Biochemist: The target is the bacterial Doc toxin, or death on curing protein: MSGLFKIRYLSTAENDLDDIFDYILKDNPSAALSLLEKFDHSISQLALNPEIGVIPRDDRLKKLGYRMLIIDRYLVFYVVKTKTIQFRRVIHGARKYSFLL

The starting antibody Fv, numbered sequentially along each chain, is: VH: EVQLVQSGAEVKKPGSSVKVSCKASGGSLNNYGVSWVRQAPGQGLEWMGAIIIKPGAANYAQKFQGRVTITADESTSTAYMELSSLRSEDTAVYYCARQRDLFFTIDYWGQGTLVTVSS VL: NFMLTQPHSVSESPGKTVTISCTRSSGKIRRGSLQWYQQRPGSAPTTVIYELLRRLSGVPDRFSGSIDSSSNSASLTISGLKTEDEADYYCQSADRNLQYAVFGGGTKLTVL

This is the structural model for those sequences.
Amino acid sequence: MSGLFKIRYLSTAENDLDDIFDYILKDNPSAALSLLEKFDHSISQLALNPEIGVIPRDDRLKKLGYRMLIIDRYLVFYVVKTKTIQFRRVIHGARKYSFLL
Amino acid sequence: EVQLVQSGAEVKKPGSSVKVSCKASGGSLNNYGVSWVRQAPGQGLEWMGAIIIKPGAANYAQKFQGRVTITADESTSTAYMELSSLRSEDTAVYYCARQRDLFFTIDYWGQGTLVTVSS
Amino acid sequence: NFMLTQPHSVSESPGKTVTISCTRSSGKIRRGSLQWYQQRPGSAPTTVIYELLRRLSGVPDRFSGSIDSSSNSASLTISGLKTEDEADYYCQSADRNLQYAVFGGGTKLTVL
């Protein structure tokens, strides 16, 4: 079966990314750009292989079909739909793990 | 170190088709994509479309949708762009360019292929 | 679709510094891939900067990229200008859904 998975962002994930990059860019432009590169690399890997993300421990998120990637200190939550990867949230830190939607 | 070698210049009549080839030498196109970009005389660069070699997925600029077809032969490390229903405004230099990721990041360019469309 | 806007031309003397801007009309510049290409007269383009800041192997360190989130723009800065730097320069980015790429209109750099 040929083709790559398409990438889609929910508005919540777009806002999360904007907030993260805006915050870091103010104080450390080099760190912000390094993080962007890591995100882009991971997104490329997902488009080829959507199963590389881990399944969250939270039973509610698991039931909803969430997977996540860990990129630096950020958790990137996504679901896999028909030939589409849909990013839902990007959240700082593993400590907030048990309260994520 | 990788070179992209394109087929030679072509003169075409309006309404015909052209197929330009782009062969990688000194390396492989595996795990890469190929973008096609044209440049009309005295004008800027215009993205036409691209293909990701594995799995052979192609995307096209809306302007060319329905007239352009981009393909690749993985075994010969060759990409192709075919533009149909040629018009005089399709007169341009057509470049292939190696794409290192899904974000259209181009590292190496072909030498260009002049396509002239005249009656 | 979005547009990338560049000044039509810039000029500067050898040894000086020039900055070429690239402004994105919609969507955030800081979130997109962004490349800079150099095209000398009669030649194919060559890649100078990729991924906002990275120089392609063999590109002198006097070429650098930067971004400005407040103006939603990227810049190519060339210091220690040489006559061989006289060329057209293009920025290029992609849509966030990875469906298409967009080139800026190009900037003609004249080294006087």

All structures and outcomes here are predictions, so experiments might show something different.

What does heavy D101N with light R96N do?

Structural biologist: It is expected to help, and becomes the baseline. In CDR-L3, light Arg96 gives up its salt bridge to target Glu14, and asparagine only grazes the surface. In CDR-H3, heavy Asn101 brushes target Ser44, where aspartate had no steady partner. These faint contacts don't explain the gain.

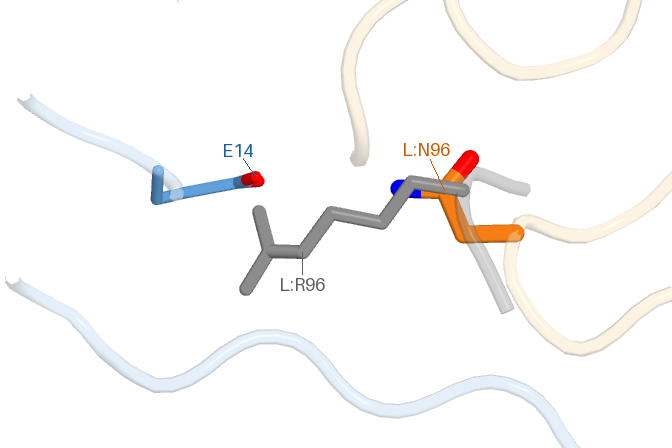
Light R96N beside target Glu14, with the old side chain gray, the new one orange and the target blue. Throughout, dashed lines are the polar contacts of just the one model drawn; the description keeps to bonds found in a majority of the models.

Biochemist: And light L52I/L53W, in CDR-L2?

Structural biologist: Little change is expected, so the baseline stays. Light residue 52 moves from target Leu36 to Leu33, while the tryptophan rests on Leu33 as leucine did. The larger ring finds no new partner.

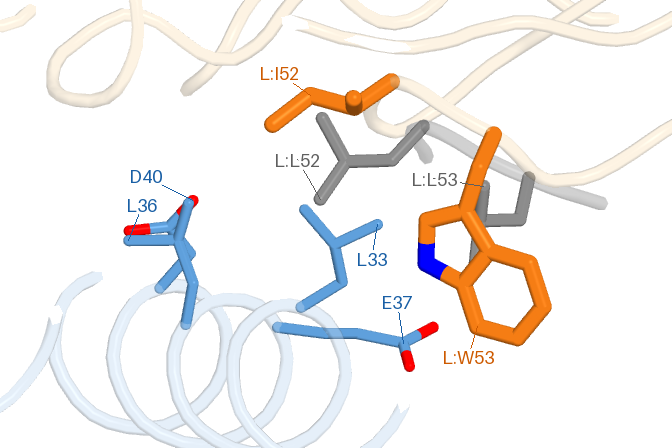
Light L52I/L53W with target Leu33, Leu36, Glu37 and Asp40.

Biochemist: What about light N96R/Q99D?

Structural biologist: This is expected to help greatly, and both edits are kept. The pose shifts, and the restored light Arg96 now forms a salt bridge with target Asp40, lies against Leu36 and makes a backbone hydrogen bond to Tyr9. Light residue 99 trades contact with target Lys6 for a salt bridge to Arg8. Matching charges probably matter, though neither edit can be credited alone.

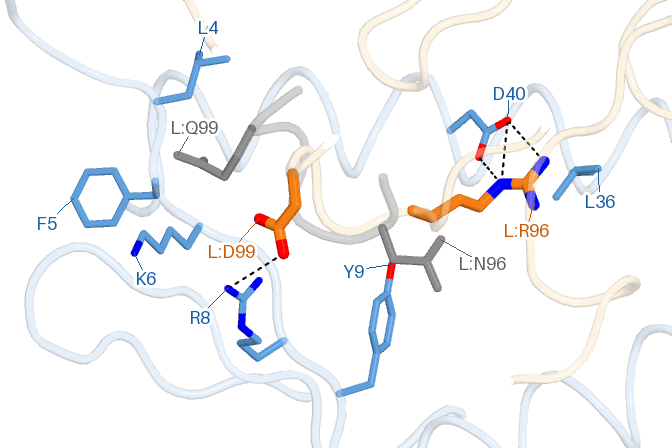
Light N96R/Q99D with target Lys6, Arg8, Tyr9, Leu36 and Asp40.

Biochemist: How does heavy F103L with light R54P fare?

Structural biologist: It is expected to hurt badly. Heavy Phe103 lay against target Asp40 and Ile43, whereas leucine just skims Leu36 in a shifted pose. Proline at light 54 loses the salt bridge to target Glu37 and may also constrain the loop.

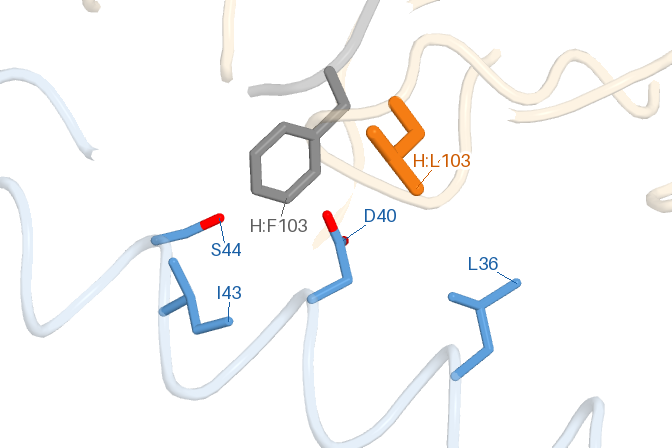
Heavy F103L with target Leu36, Asp40, Ile43 and Ser44.

Biochemist: And heavy A57T/Q99E?

Structural biologist: That mutant is expected to hurt. Threonine loses heavy Ala57's contact with target Leu4, and heavy residue 99 has no steady partner before or after. The pose moves and light Arg96 loses its hydrogen bond to target Tyr9, so the cost may be indirect.

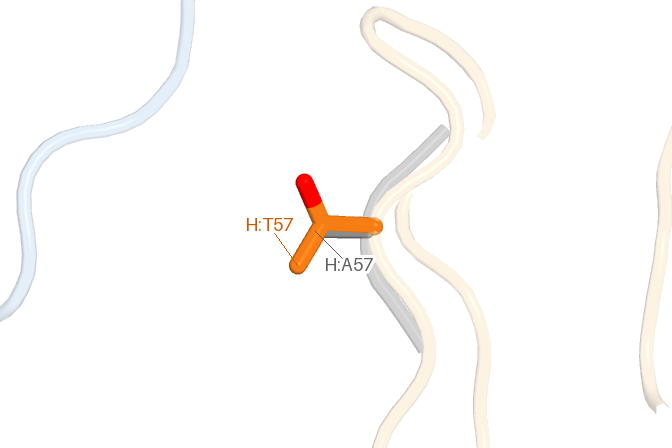
Heavy A57T, with the old binder laid onto the new pose and no target residue close enough to draw.

Biochemist: What happens with heavy I52F/A57S/L102V?

Structural biologist: It is expected to hurt a great deal. Heavy Phe52 adds contact with target Leu48, while heavy Ser57 and Val102 add hydrogen bonds to target Leu4 and Ser44. Those gains don't explain the result, but light Arg96 does lose contact with target Tyr9 and Leu36, which may contribute.

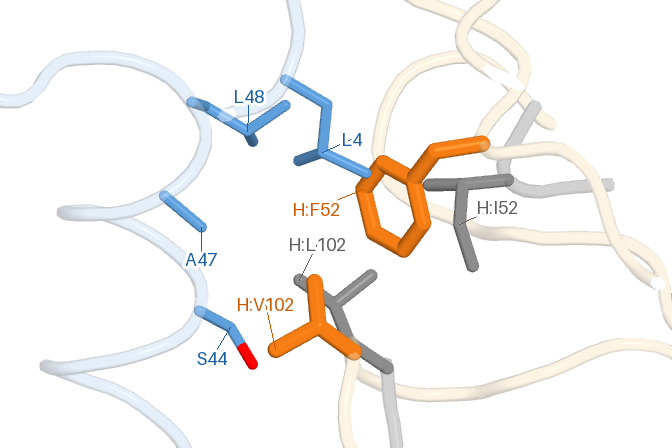
Heavy I52F/L102V with target Leu4, Ser44, Ala47 and Leu48.

Biochemist: And heavy L102V with light L98S?

Structural biologist: The expected effect is about neutral, and neither edit is kept. Heavy Val102 stays against target Ser44 and adds a backbone hydrogen bond. Light Leu98 covered target Leu4 and Ile7, whereas the small, polar serine hardly reaches Arg8. Gains and losses may cancel.

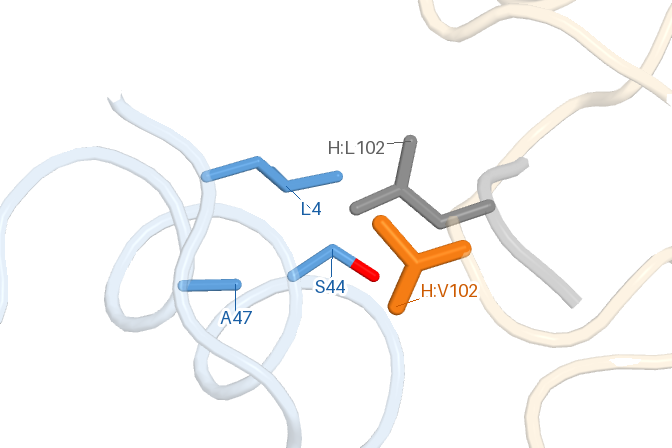
Heavy L102V with target Leu4, Ser44 and Ala47.

Biochemist: What does light R96I/D99E do?

Structural biologist: This pair is expected to hurt severely. Light Ile96 touches target Tyr9 and Glu14 but cannot replace arginine's salt bridge to Asp40. Light Glu99 still finds a positive partner, target Lys6 instead of Arg8, so I suspect the missing arginine more.

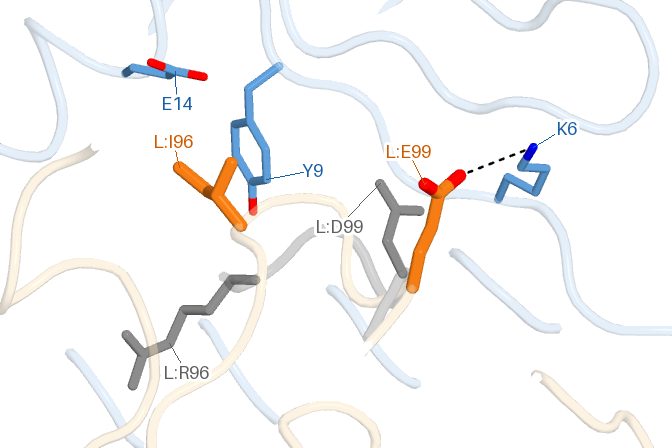
Light R96I/D99E with target Lys6, Tyr9 and Glu14, the old binder laid onto the new pose.

Biochemist: How about heavy L102Q with light R30K/R96F?

Structural biologist: It too is expected to hurt badly. Light Lys30 preserves the salt bridges to target Asp18 and Asp22, and heavy Gln102 still meets target Ser44. Light Phe96, however, loses target Tyr9, Leu36 and Asp40 and only brushes Ile7. That again points to light Arg96, without isolating it.

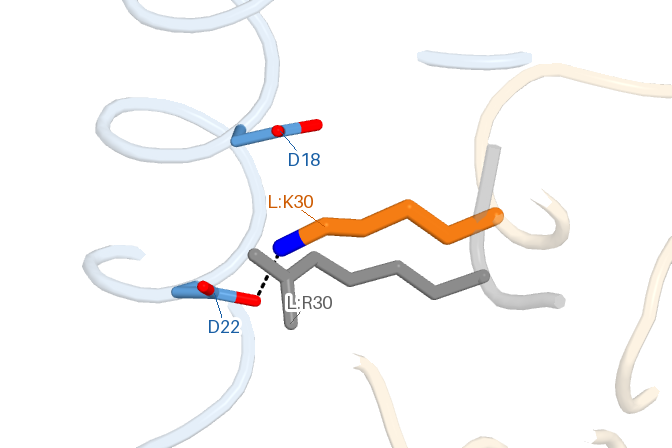
Light R30K with target Asp18 and Asp22.

Biochemist: And heavy A57S with light L53R/R54N?

Structural biologist: These edits are expected to help, and all enter the baseline. Light Arg53 keeps leucine's contact with target Leu33, adding a hydrogen bond to Ser34 and a salt bridge to Glu37. Its long stem and charged tip seem suited to this mixed surface. Light residue 54 now holds target Glu37 by a hydrogen bond instead of a salt bridge, and heavy Ser57 leaves target Leu4. The pose also shifts, so the credit is hard to divide.

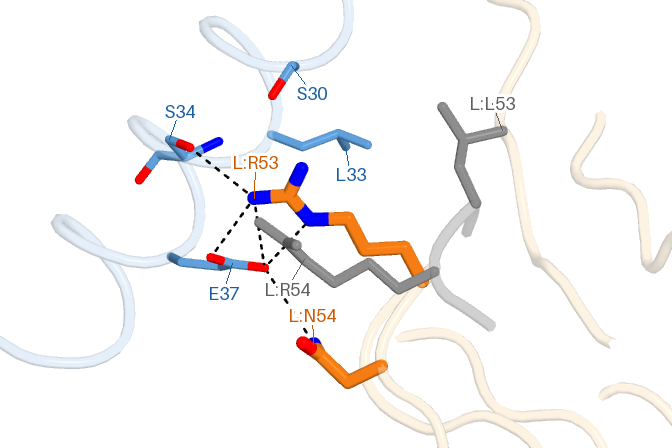
Light L53R/R54N with target Ser30, Leu33, Ser34 and Glu37.

Biochemist: What about light R53K/N54Y?

Structural biologist: It is expected to hurt greatly. The antibody sits differently, with light Lys53 just grazing target Leu25 and light Tyr54 lying on target Leu33. Neither holds Glu37 any longer, so keeping a positive charge is apparently not enough in this combination.

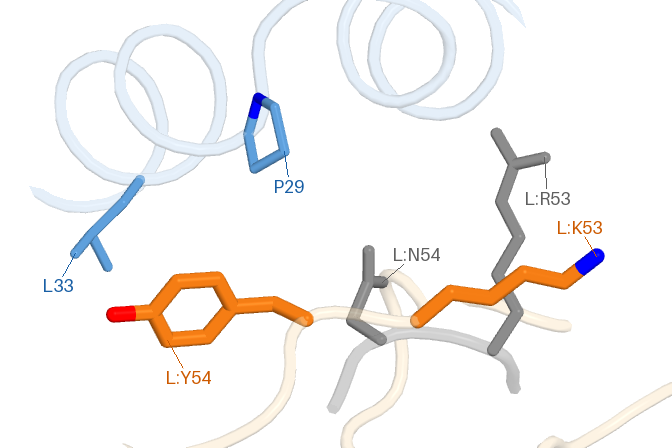
Light R53K/N54Y with target Pro29 and Leu33, the old binder laid onto the new pose.

Biochemist: And light R30V/R31H/R96Y?

Structural biologist: That is expected to hurt severely. In the baseline, these arginines pair with target Glu14, Asp18 and Asp40, and the replacements remove most or all of their charge. The mutant cannot be placed reliably, so its new contacts are unknown.

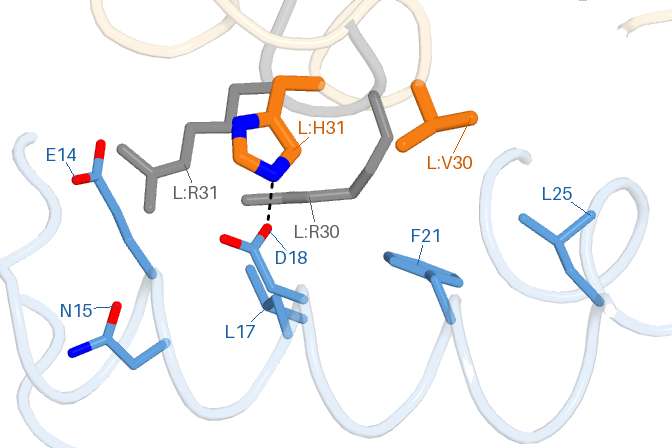
Light R30V/R31H with target Glu14, Leu17, Asp18 and Phe21.

Biochemist: How does heavy F103K with light R53H/D99W come out?

Structural biologist: It is also expected to hurt badly, and its position on the target is uncertain. The edits remove the ring against target Ile43, the arginine paired with Glu37, and the aspartate that by now bridges Lys6 and Arg8. Any of those losses could matter.

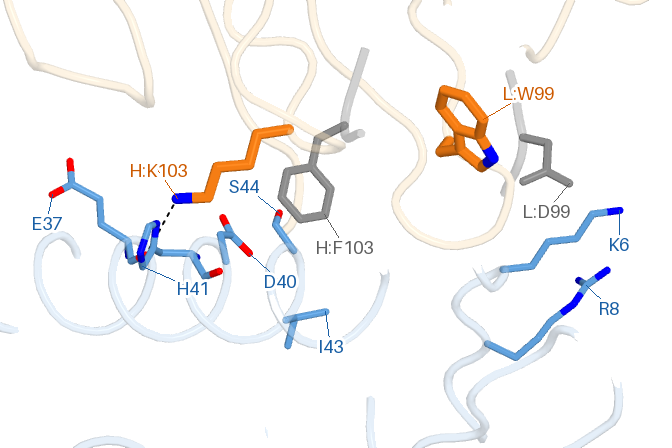
Heavy F103K and light D99W with target Lys6, Arg8, Asp40 and Ile43.

Biochemist: What of heavy L102V with light N97A?

Structural biologist: Together they are expected to hurt a lot. Heavy Val102 keeps target Ser44 and adds Leu4 and Leu48. Light Ala97 loses asparagine's hydrogen bond to the target Tyr9 backbone, though its own backbone bonds to Arg8. Light framework contacts with target Phe21, Asp22 and Leu25 also disappear. Since the valine appeared in a neutral mutant, alanine is the likelier cause, but that was on another baseline.

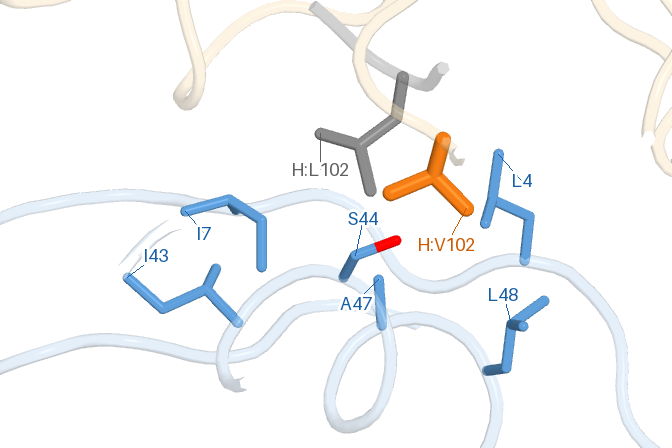
Heavy L102V with target Leu4, Ser44 and Leu48.

Biochemist: And light R30V/R53W?

Structural biologist: This mutant is expected to hurt. Light Arg30 bridged target Glu14 and Asp18 and lay along Leu17 and Phe21; in the shifted pose, valine meets only Leu25. Light Trp53 covers target Pro29 and Leu33 but loses Ser34 and Glu37. Hydrophobic contact alone seems a poor substitute.

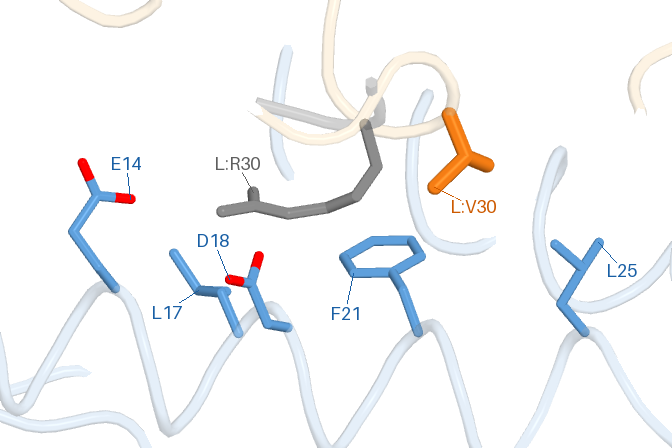
Light R30V with target Glu14, Leu17, Asp18, Phe21 and Leu25.

Biochemist: What does heavy L102V/F103L do?

Structural biologist: It is expected to hurt greatly. Heavy residue 102 moves from target Ser44 to Leu4 and Ala47, while heavy Leu103 touches target Asp40 and Ser44 but misses Ile43. Every mutant lacking heavy Phe103 fares poorly, suggesting the ring matters, although each carries other edits.

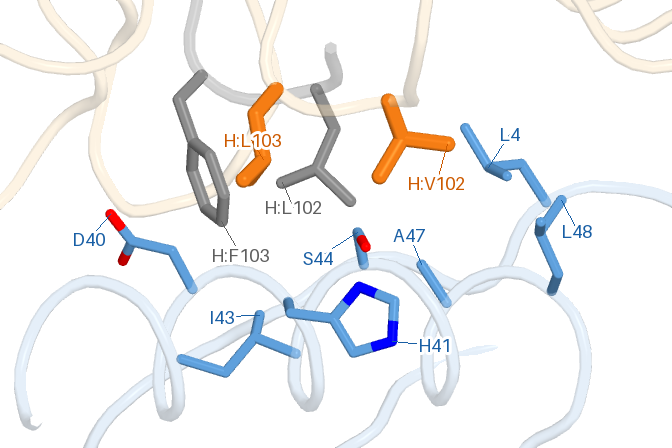
Heavy L102V/F103L with target Leu4, Asp40, Ile43, Ser44 and Ala47.

Biochemist: Which design is best overall?

Structural biologist: The one carrying heavy A57S/D101N and light L53R/R54N/Q99D, with light Arg96 restored. Together, these edits are expected to help greatly over the start. Its sequence is: VH: EVQLVQSGAEVKKPGSSVKVSCKASGGSLNNYGVSWVRQAPGQGLEWMGAIIIKPGSANYAQKFQGRVTITADESTSTAYMELSSLRSEDTAVYYCARQRNLFFTIDYWGQGTLVTVSS VL: NFMLTQPHSVSESPGKTVTISCTRSSGKIRRGSLQWYQQRPGSAPTTVIYELRNRLSGVPDRFSGSIDSSSNSASLTISGLKTEDEADYYCQSADRNLDYAVFGGGTKLTVL

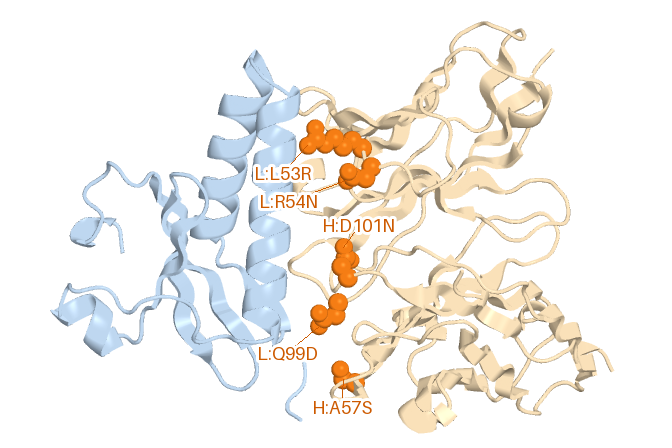
The final complex, with the target pale blue, the binder pale orange and side chains that differ from the start as orange spheres.

Biochemist: So what does this target want from a binder?

Structural biologist: The predictions favor arginines facing its acidic helices: light 30 and 31 at target Glu14 and Asp18, light 53 at target Glu37, and light 96 at target Asp40. Along the target's strand, they favor light Asp99 opposite the basic Lys6 and Arg8, and light Asn97 bonding to the backbone. They also favor an aromatic ring at heavy 103 against target Ile43, and a hydrogen-bonding side chain at light 54.

These are inferences from combined edits. They argue against swapping those arginines for hydrophobic side chains, shrinking heavy Phe103, or counting on extra contacts around target Leu4 and Leu48 to offset losses elsewhere.